# Side-chain swaps in a nanobody against a DUF5615 family PIN-like protein

The starting design is a 117-residue nanobody (VHH) modelled against a DUF5615 family PIN-like protein from Anaerolineae, possibly just one domain of it.

Target: MSKVKILLDEDVWVGLAEALRENGYDAISVRALNRMGFSDEEQMAFATADNRTILTHNIQDFAPMVADYFERGIPNSGVIVARQFDKGTLLRRTLTLLKSVTSEEMANTLRFV

Starting nanobody: QVQLVESGGGLVQPGGSLRLSCAASRSISGFIFVGWYRQAPGKERESVASHTSGEGTNYADSVKGRFTISRDNAKNTVYLQMNSLKPEDTAVYYCTTWDDERNRGSWGQGTQVTVSS

Computed backbone of the complex, before any changes:
Amino acid sequence: MSKVKILLDEDVWVGLAEALRENGYDAISVRALNRMGFSDEEQMAFATADNRTILTHNIQDFAPMVADYFERGIPNSGVIVARQFDKGTLLRRTLTLLKSVTSEEMANTLRFV
Amino acid sequence: QVQLVESGGGLVQPGGSLRLSCAASRSISGFIFVGWYRQAPGKERESVASHTSGEGTNYADSVKGRFTISRDNAKNTVYLQMNSLKPEDTAVYYCTTWDDERNRGSWGQGTQVTVSS
């Protein structure tokens, strides 16, 4: 059972990755990887290959995708959708969720913070 | 799994109106996300309107001011009121939900809307 590894979508404050790392999580941003401009499907595939849960503000694209993948049996490493919070609230709520779930529990699902 | 059944589609002239319904097999009061999507022949599925608890309502630019998403928790139904319909609105319309309590999403089977003179 392992800690969640995180990939921040391009719409998420890039500093969250560093703050999560300071709290003992493996987190990177698509901005730091120079992967901006890829489709959501391409980012999901990249994240799954690296066993990373995507953290995004974009529920409109990711909730339907996770539902579709589940029905079709296409594996993924899961999605966390965060509301638009100030930075401190975003960090606190993200950490609360991450302490409560494992990488295996995030697979093929979506959690909302 | 929640079952979602869309209805209310049909053939309508430009400028007309339709109300789509998405009936859920259980209570929708706990759904964190409800959305309407459409897919025209040869195109990718696109977002039309959605509501997220705590965040509010979002509309595609092409439908703002013409379409309204709503819900009736007593009837476990989500609606899309579509006014001033244009031929460009012709598509199969789908509803989708995310049930936070059960940590599961679902899609409906779709209802056809055709706007033609």

All structures and effects here come from computed models, not measurements. Numbering runs sequentially along each chain, without an antibody scheme.

The nanobody lies across the target's helical stretch from I59 to E71 and a strand containing L110 and F112. Its F33 (CDR1) covers the target's I59, Q60, A63 and P64, while W98 (CDR3) bridges helix and strand. Framework residues Y37 and W107 hydrogen-bond to the helix backbone.

Each trial swaps nanobody residues in the best design so far, called the reference.

## Trial 1: E55Y

Q: E55 in CDR2 rests against the target's R83 and hydrogen-bonds to its Q84 backbone. Does E55Y reduce affinity?

A: Yes, predicted affinity falls. Tyrosine touches the target's V81, A82 and R83 and bonds to the R83 backbone, but the nanobody's T96 loses the target's P64. Gains at the edge may disturb the central fit.

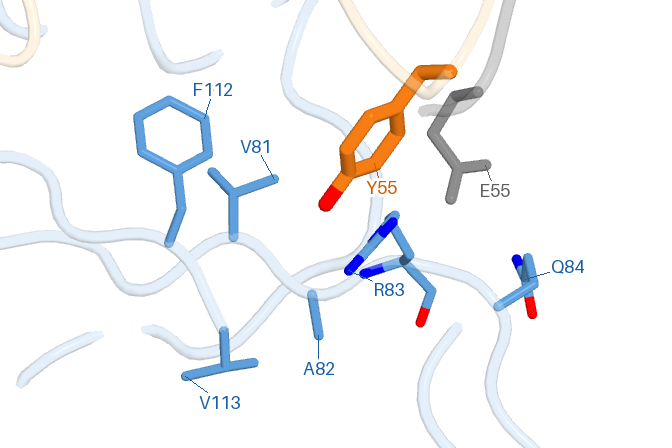
E55Y near the target's V81 to Q84, with the old side chain gray, the new one orange and target residues blue. Only one of the repeated predictions is pictured each time, with dashes for its possible hydrogen bonds; some don't hold up in repeat predictions, and the text doesn't count them.

## Trial 2: I32T+T96K+R104E

Q: I32 in CDR1 touches the target's F112, while T96 and R104 in CDR3 touch its P64 and F70. Should I32T+T96K+R104E bind worse?

A: Yes, far worse in the prediction, with no reliable placement on the target. A long, charged lysine may fit poorly against P64, but no swap can be blamed individually.

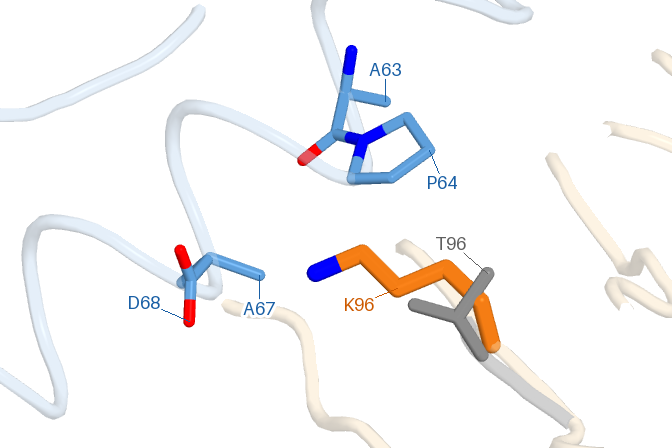
T96K overlaid on the reference's pose, near the target's A63, P64, A67 and D68.

## Trial 3: W98Y

Q: W98 contacts the target's A63, V66, A67 and L110. Does W98Y hold on more tightly?

A: No, its modelled grip loosens. Tyrosine touches L110 and bonds to its backbone but leaves the helix, and the nanobody's F33 loses the target's P64. The smaller ring probably cannot span helix and strand.

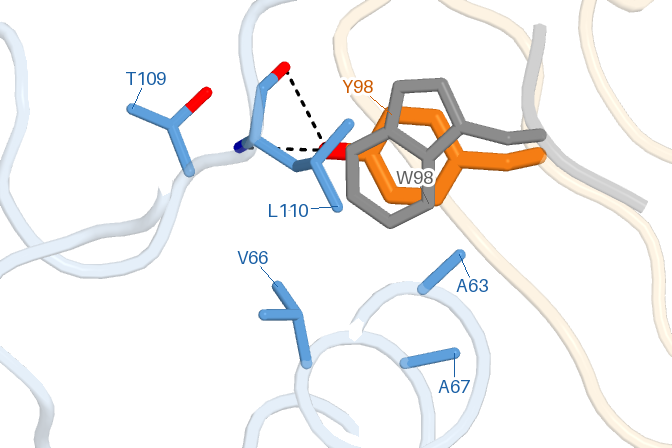
W98Y with the target's A63, V66, A67, T109 and L110.

## Trial 4: S50P

Q: S50 in CDR2 hydrogen-bonds to the target's Q60. Does S50P reduce affinity?

A: No, predicted affinity rises, and this becomes the reference. Proline gives up the bond and nestles against Q60; its ring may fit more snugly or stiffen the backbone.

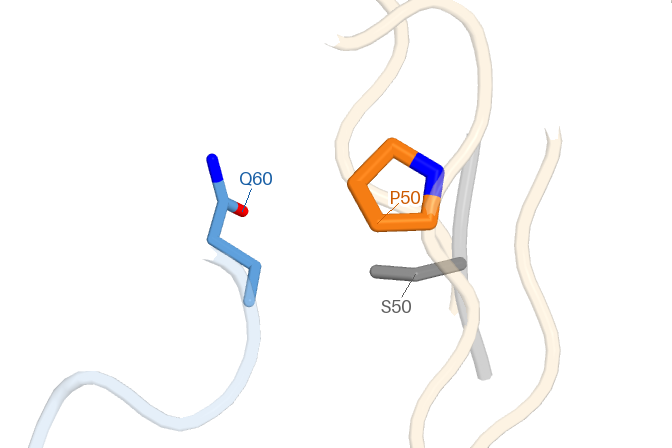
S50P beside the target's Q60.

## Trial 5: R104N

Q: R104 now lies against the target's F70 and hydrogen-bonds to its N108 backbone. Should R104N bind worse than the reference?

A: No, it is expected to bind better and is carried forward. Asparagine makes no lasting contact with the target, so the contacts leave the gain unexplained.

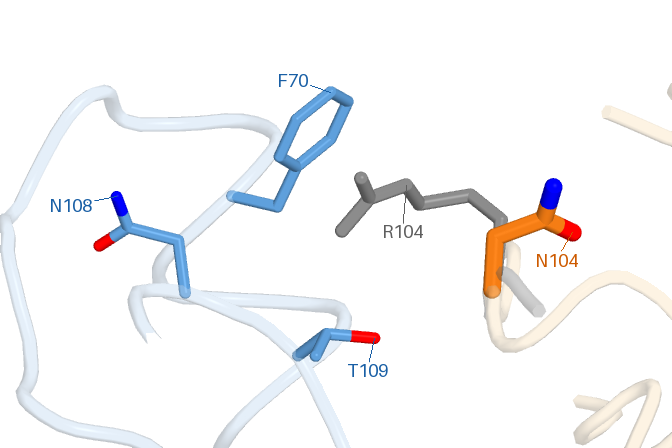
R104N with the target's F70, N108 and T109.

## Trial 6: S53I+N103H+N104R

Q: S53 in CDR2 grazes the target's R83. In CDR3, N103 touches the target's R111 and bonds through its own backbone to T109, while N104 has no regular partner. Does S53I+N103H+N104R hold on more tightly?

A: Yes, the predicted grip tightens, making this the reference. H103 keeps asparagine's contacts, the restored R104 meets F70 again, and I53 stays clear of the target. The nanobody's F33 also gains the target's A63, though other contacts slip. No swap can be credited alone.

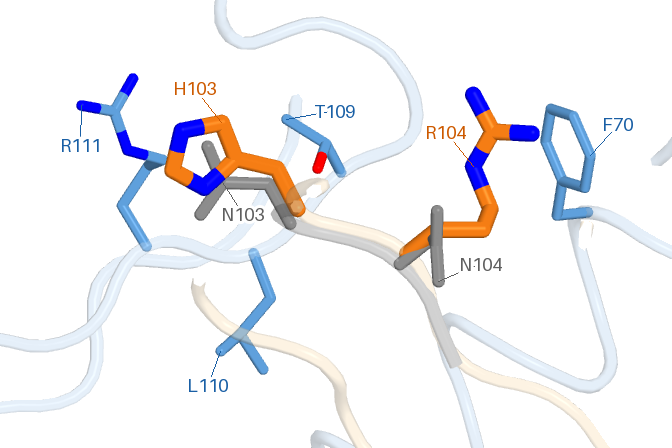
N103H and N104R with the target's F70, T109, L110 and R111.

## Trial 7: N58I

Q: N58 in CDR2 hydrogen-bonds to the target's Q60. Does N58I reduce affinity?

A: Yes, computed affinity drops. Isoleucine only brushes Q60 and has no polar side-chain group, so the lost bond is the likely cause.

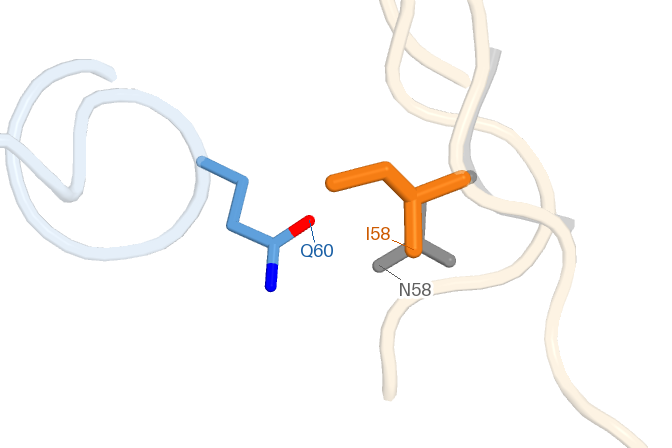
N58I beside the target's Q60.

## Trial 8: T57A

Q: T57 in CDR2 has no consistent contact with the target. Should T57A bind worse?

A: No, predicted binding is about the same, and the reference stays. Alanine also sits outside the interface, which probably explains the indifference.

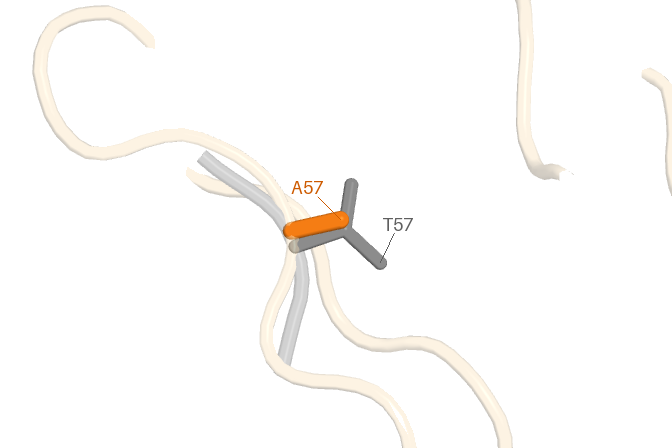
T57A, with no target residue near enough to draw.

## Trial 9: T52M+W98V+R104Y

Q: T52 in CDR2 touches the target's I59, and R104 its F70. W98 spans the target's A63, V66, A67, T109 and L110, bonding to the L110 backbone. Does T52M+W98V+R104Y hold on more tightly?

A: No, its modelled grip is far looser. Methionine adds the target's R83 and F112, but valine reaches only F112, tyrosine merely skims the surface, and the nanobody's F33 and T96 lose P64. Removing tryptophan plausibly contributes, though it is not isolated here.

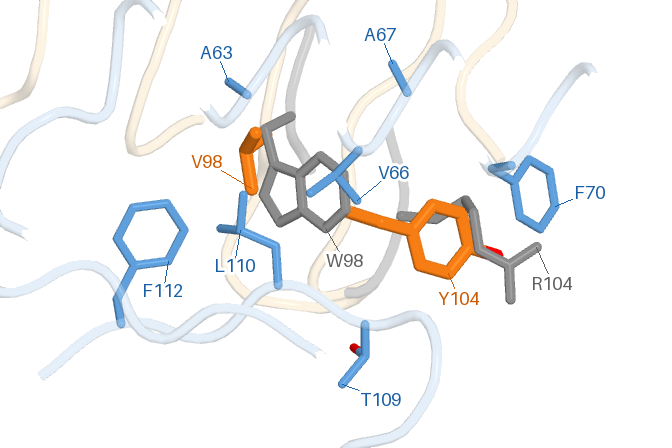
W98V and R104Y near the target's V66, F70, L110 and F112.

## Trial 10: T52R

Q: T52 sits against the target's I59. Does T52R reduce affinity?

A: Yes, predicted affinity falls sharply, and the model finds no dependable arrangement. Arginine is probably too long and too charged for this hydrophobic spot.

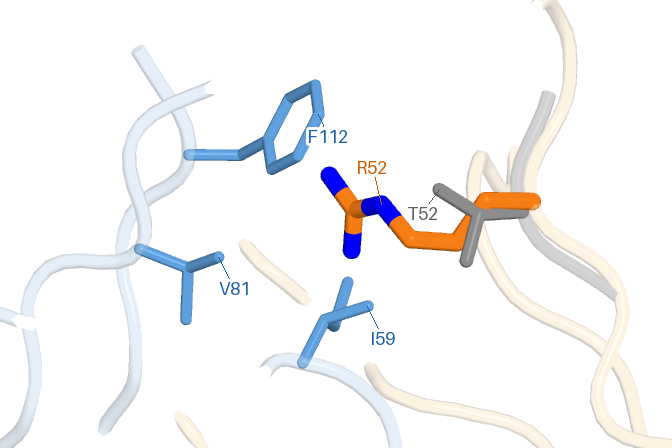
T52R overlaid on the reference's pose, near the target's I59, V81 and F112.

## Trial 11: E101R

Q: E101 in CDR3 stays away from the target. Should E101R bind worse?

A: No, it is expected to bind about as well, and the reference is unchanged. Arginine finds no partner either, so charge here seems to matter little.

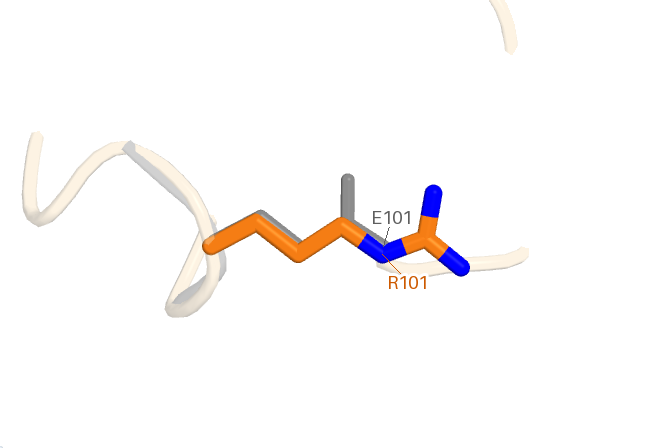
E101R, with no target residue within drawing range.

## Trial 12: I32L+F33Y+R104L

Q: I32 touches the target's F112, F33 covers its I59, Q60, A63 and P64, and R104 meets its F70. Does I32L+F33Y+R104L hold on more tightly?

A: No, the predicted grip is much weaker, and the docking is uncertain. Tyrosine's hydroxyl may crowd the helix, but the other swaps could also be responsible.

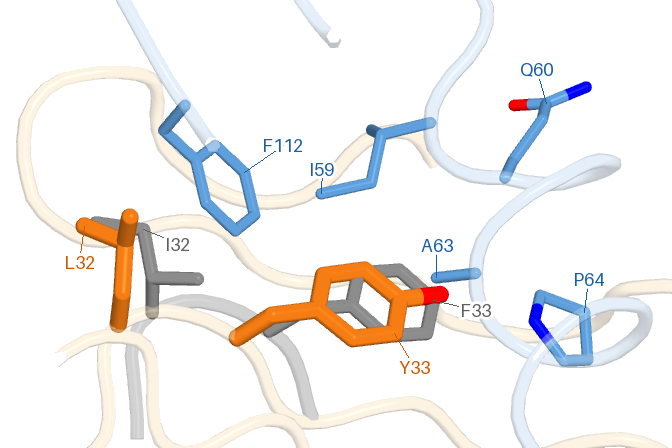
F33Y and I32L near the target's I59, Q60, A63, P64 and F112.

## Trial 13: I32L+F33Y+W98L

Q: I32 touches the target's F112, F33 covers its helix, and W98 bridges its helix and strand. Does I32L+F33Y+W98L reduce affinity?

A: Yes, computed affinity drops steeply, again without a trustworthy placement. The shared I32L+F33Y pair is suspect but never tried alone, and leucine may also underfill tryptophan's space.

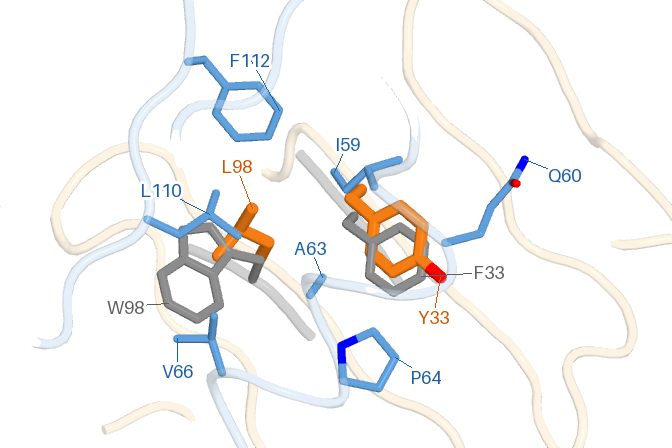
W98L and F33Y near the target's I59, A63, P64, V66 and L110.

## Trial 14: E55R

Q: E55 now only brushes the target's R83 and Q84. Should E55R bind worse?

A: Yes, it is predicted to bind worse, although arginine bonds to the target's backbone at H57 and A82. Repulsion from R83 is possible, but neutral tyrosine also fared worse, so glutamate may simply suit this positive neighbor better.

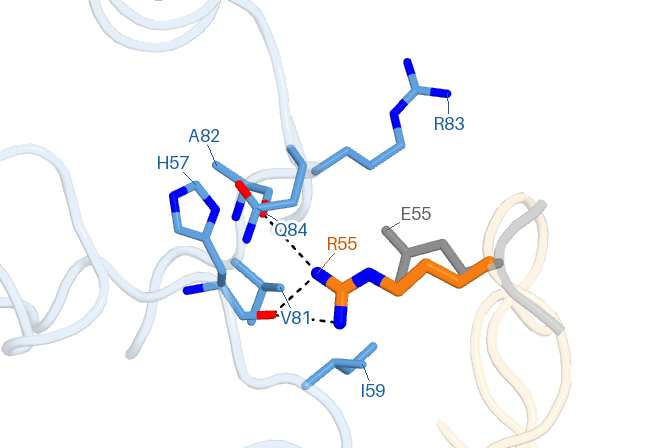
E55R with the target's H57, A82, R83 and Q84.

## Trial 15: G105E

Q: G105 in CDR3 lightly touches the target's A67 and E71. Does G105E hold on more tightly?

A: No, the modelled grip is far weaker, with no credible position for the nanobody. Glutamate probably crowds the helix and brings negative charge near the target's D68 and E71.

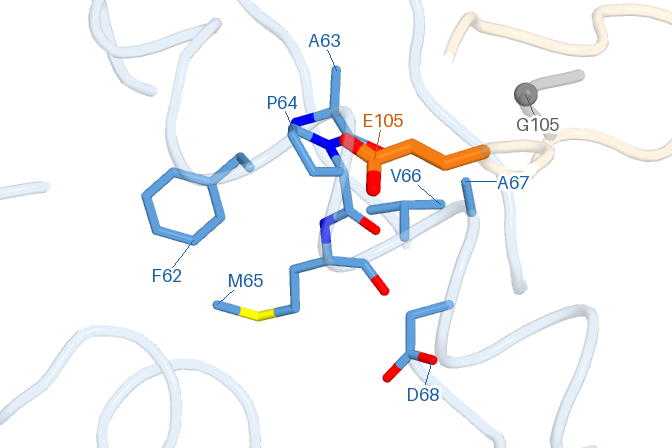
G105E overlaid on the reference's pose, near the target's P64, A67 and D68.

## Trial 16: W98H

Q: W98 spans the target's A63, V66, A67, T109 and L110, bonding to the L110 backbone. Does W98H reduce affinity?

A: Yes, predicted affinity falls greatly. Histidine keeps that bond and touches L110 and the target's F112, but abandons the helix, while the nanobody's F33 and T96 lose P64. As with tyrosine, a hydrogen bond apparently cannot replace tryptophan's broad surface.

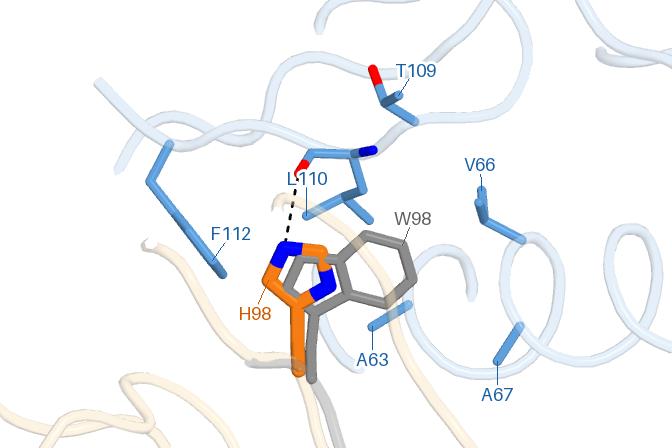
W98H with the target's A63, V66, A67, L110 and F112.

## The final design

The best design comes from trial 6 and carries S50P+S53I+N103H, with R104 restored. It is predicted to bind far better than the start, through a confidently modelled interface.

Final nanobody: QVQLVESGGGLVQPGGSLRLSCAASRSISGFIFVGWYRQAPGKERESVAPHTIGEGTNYADSVKGRFTISRDNAKNTVYLQMNSLKPEDTAVYYCTTWDDERHRGSWGQGTQVTVSS

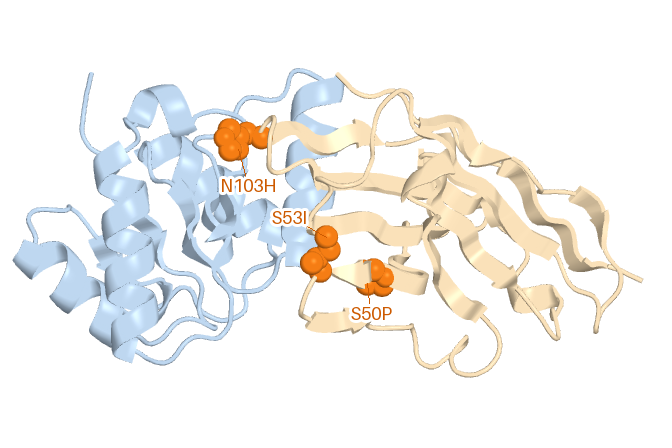
The final complex, with the target pale blue, the nanobody pale orange and side chains differing from the start as orange spheres.

## What this target wants

The predictions favor broad aromatic coverage of the target's helix and neighboring strand. The clearest preference is tryptophan at nanobody position 98, reaching from the target's A63, V66 and A67 to L110. The nanobody's F33, Y37, T96 and W107 gather around the target's P64, and I32 meets its F112, though none is changed alone.

Around the target's Q60, the models favor proline at nanobody position 50 and a hydrogen-bonding asparagine at 58. They prefer compact T52, tiny G105 and acidic E55 to the replacements tried singly. Positions 57 and 101 appear tolerant, while the separate value of I53, H103 and R104 remains unresolved.

The predictions argue against smaller rings at 98, long or charged side chains crowding the helix at 52 and 105, and new peripheral contacts that come at the expense of the fit around the target's P64.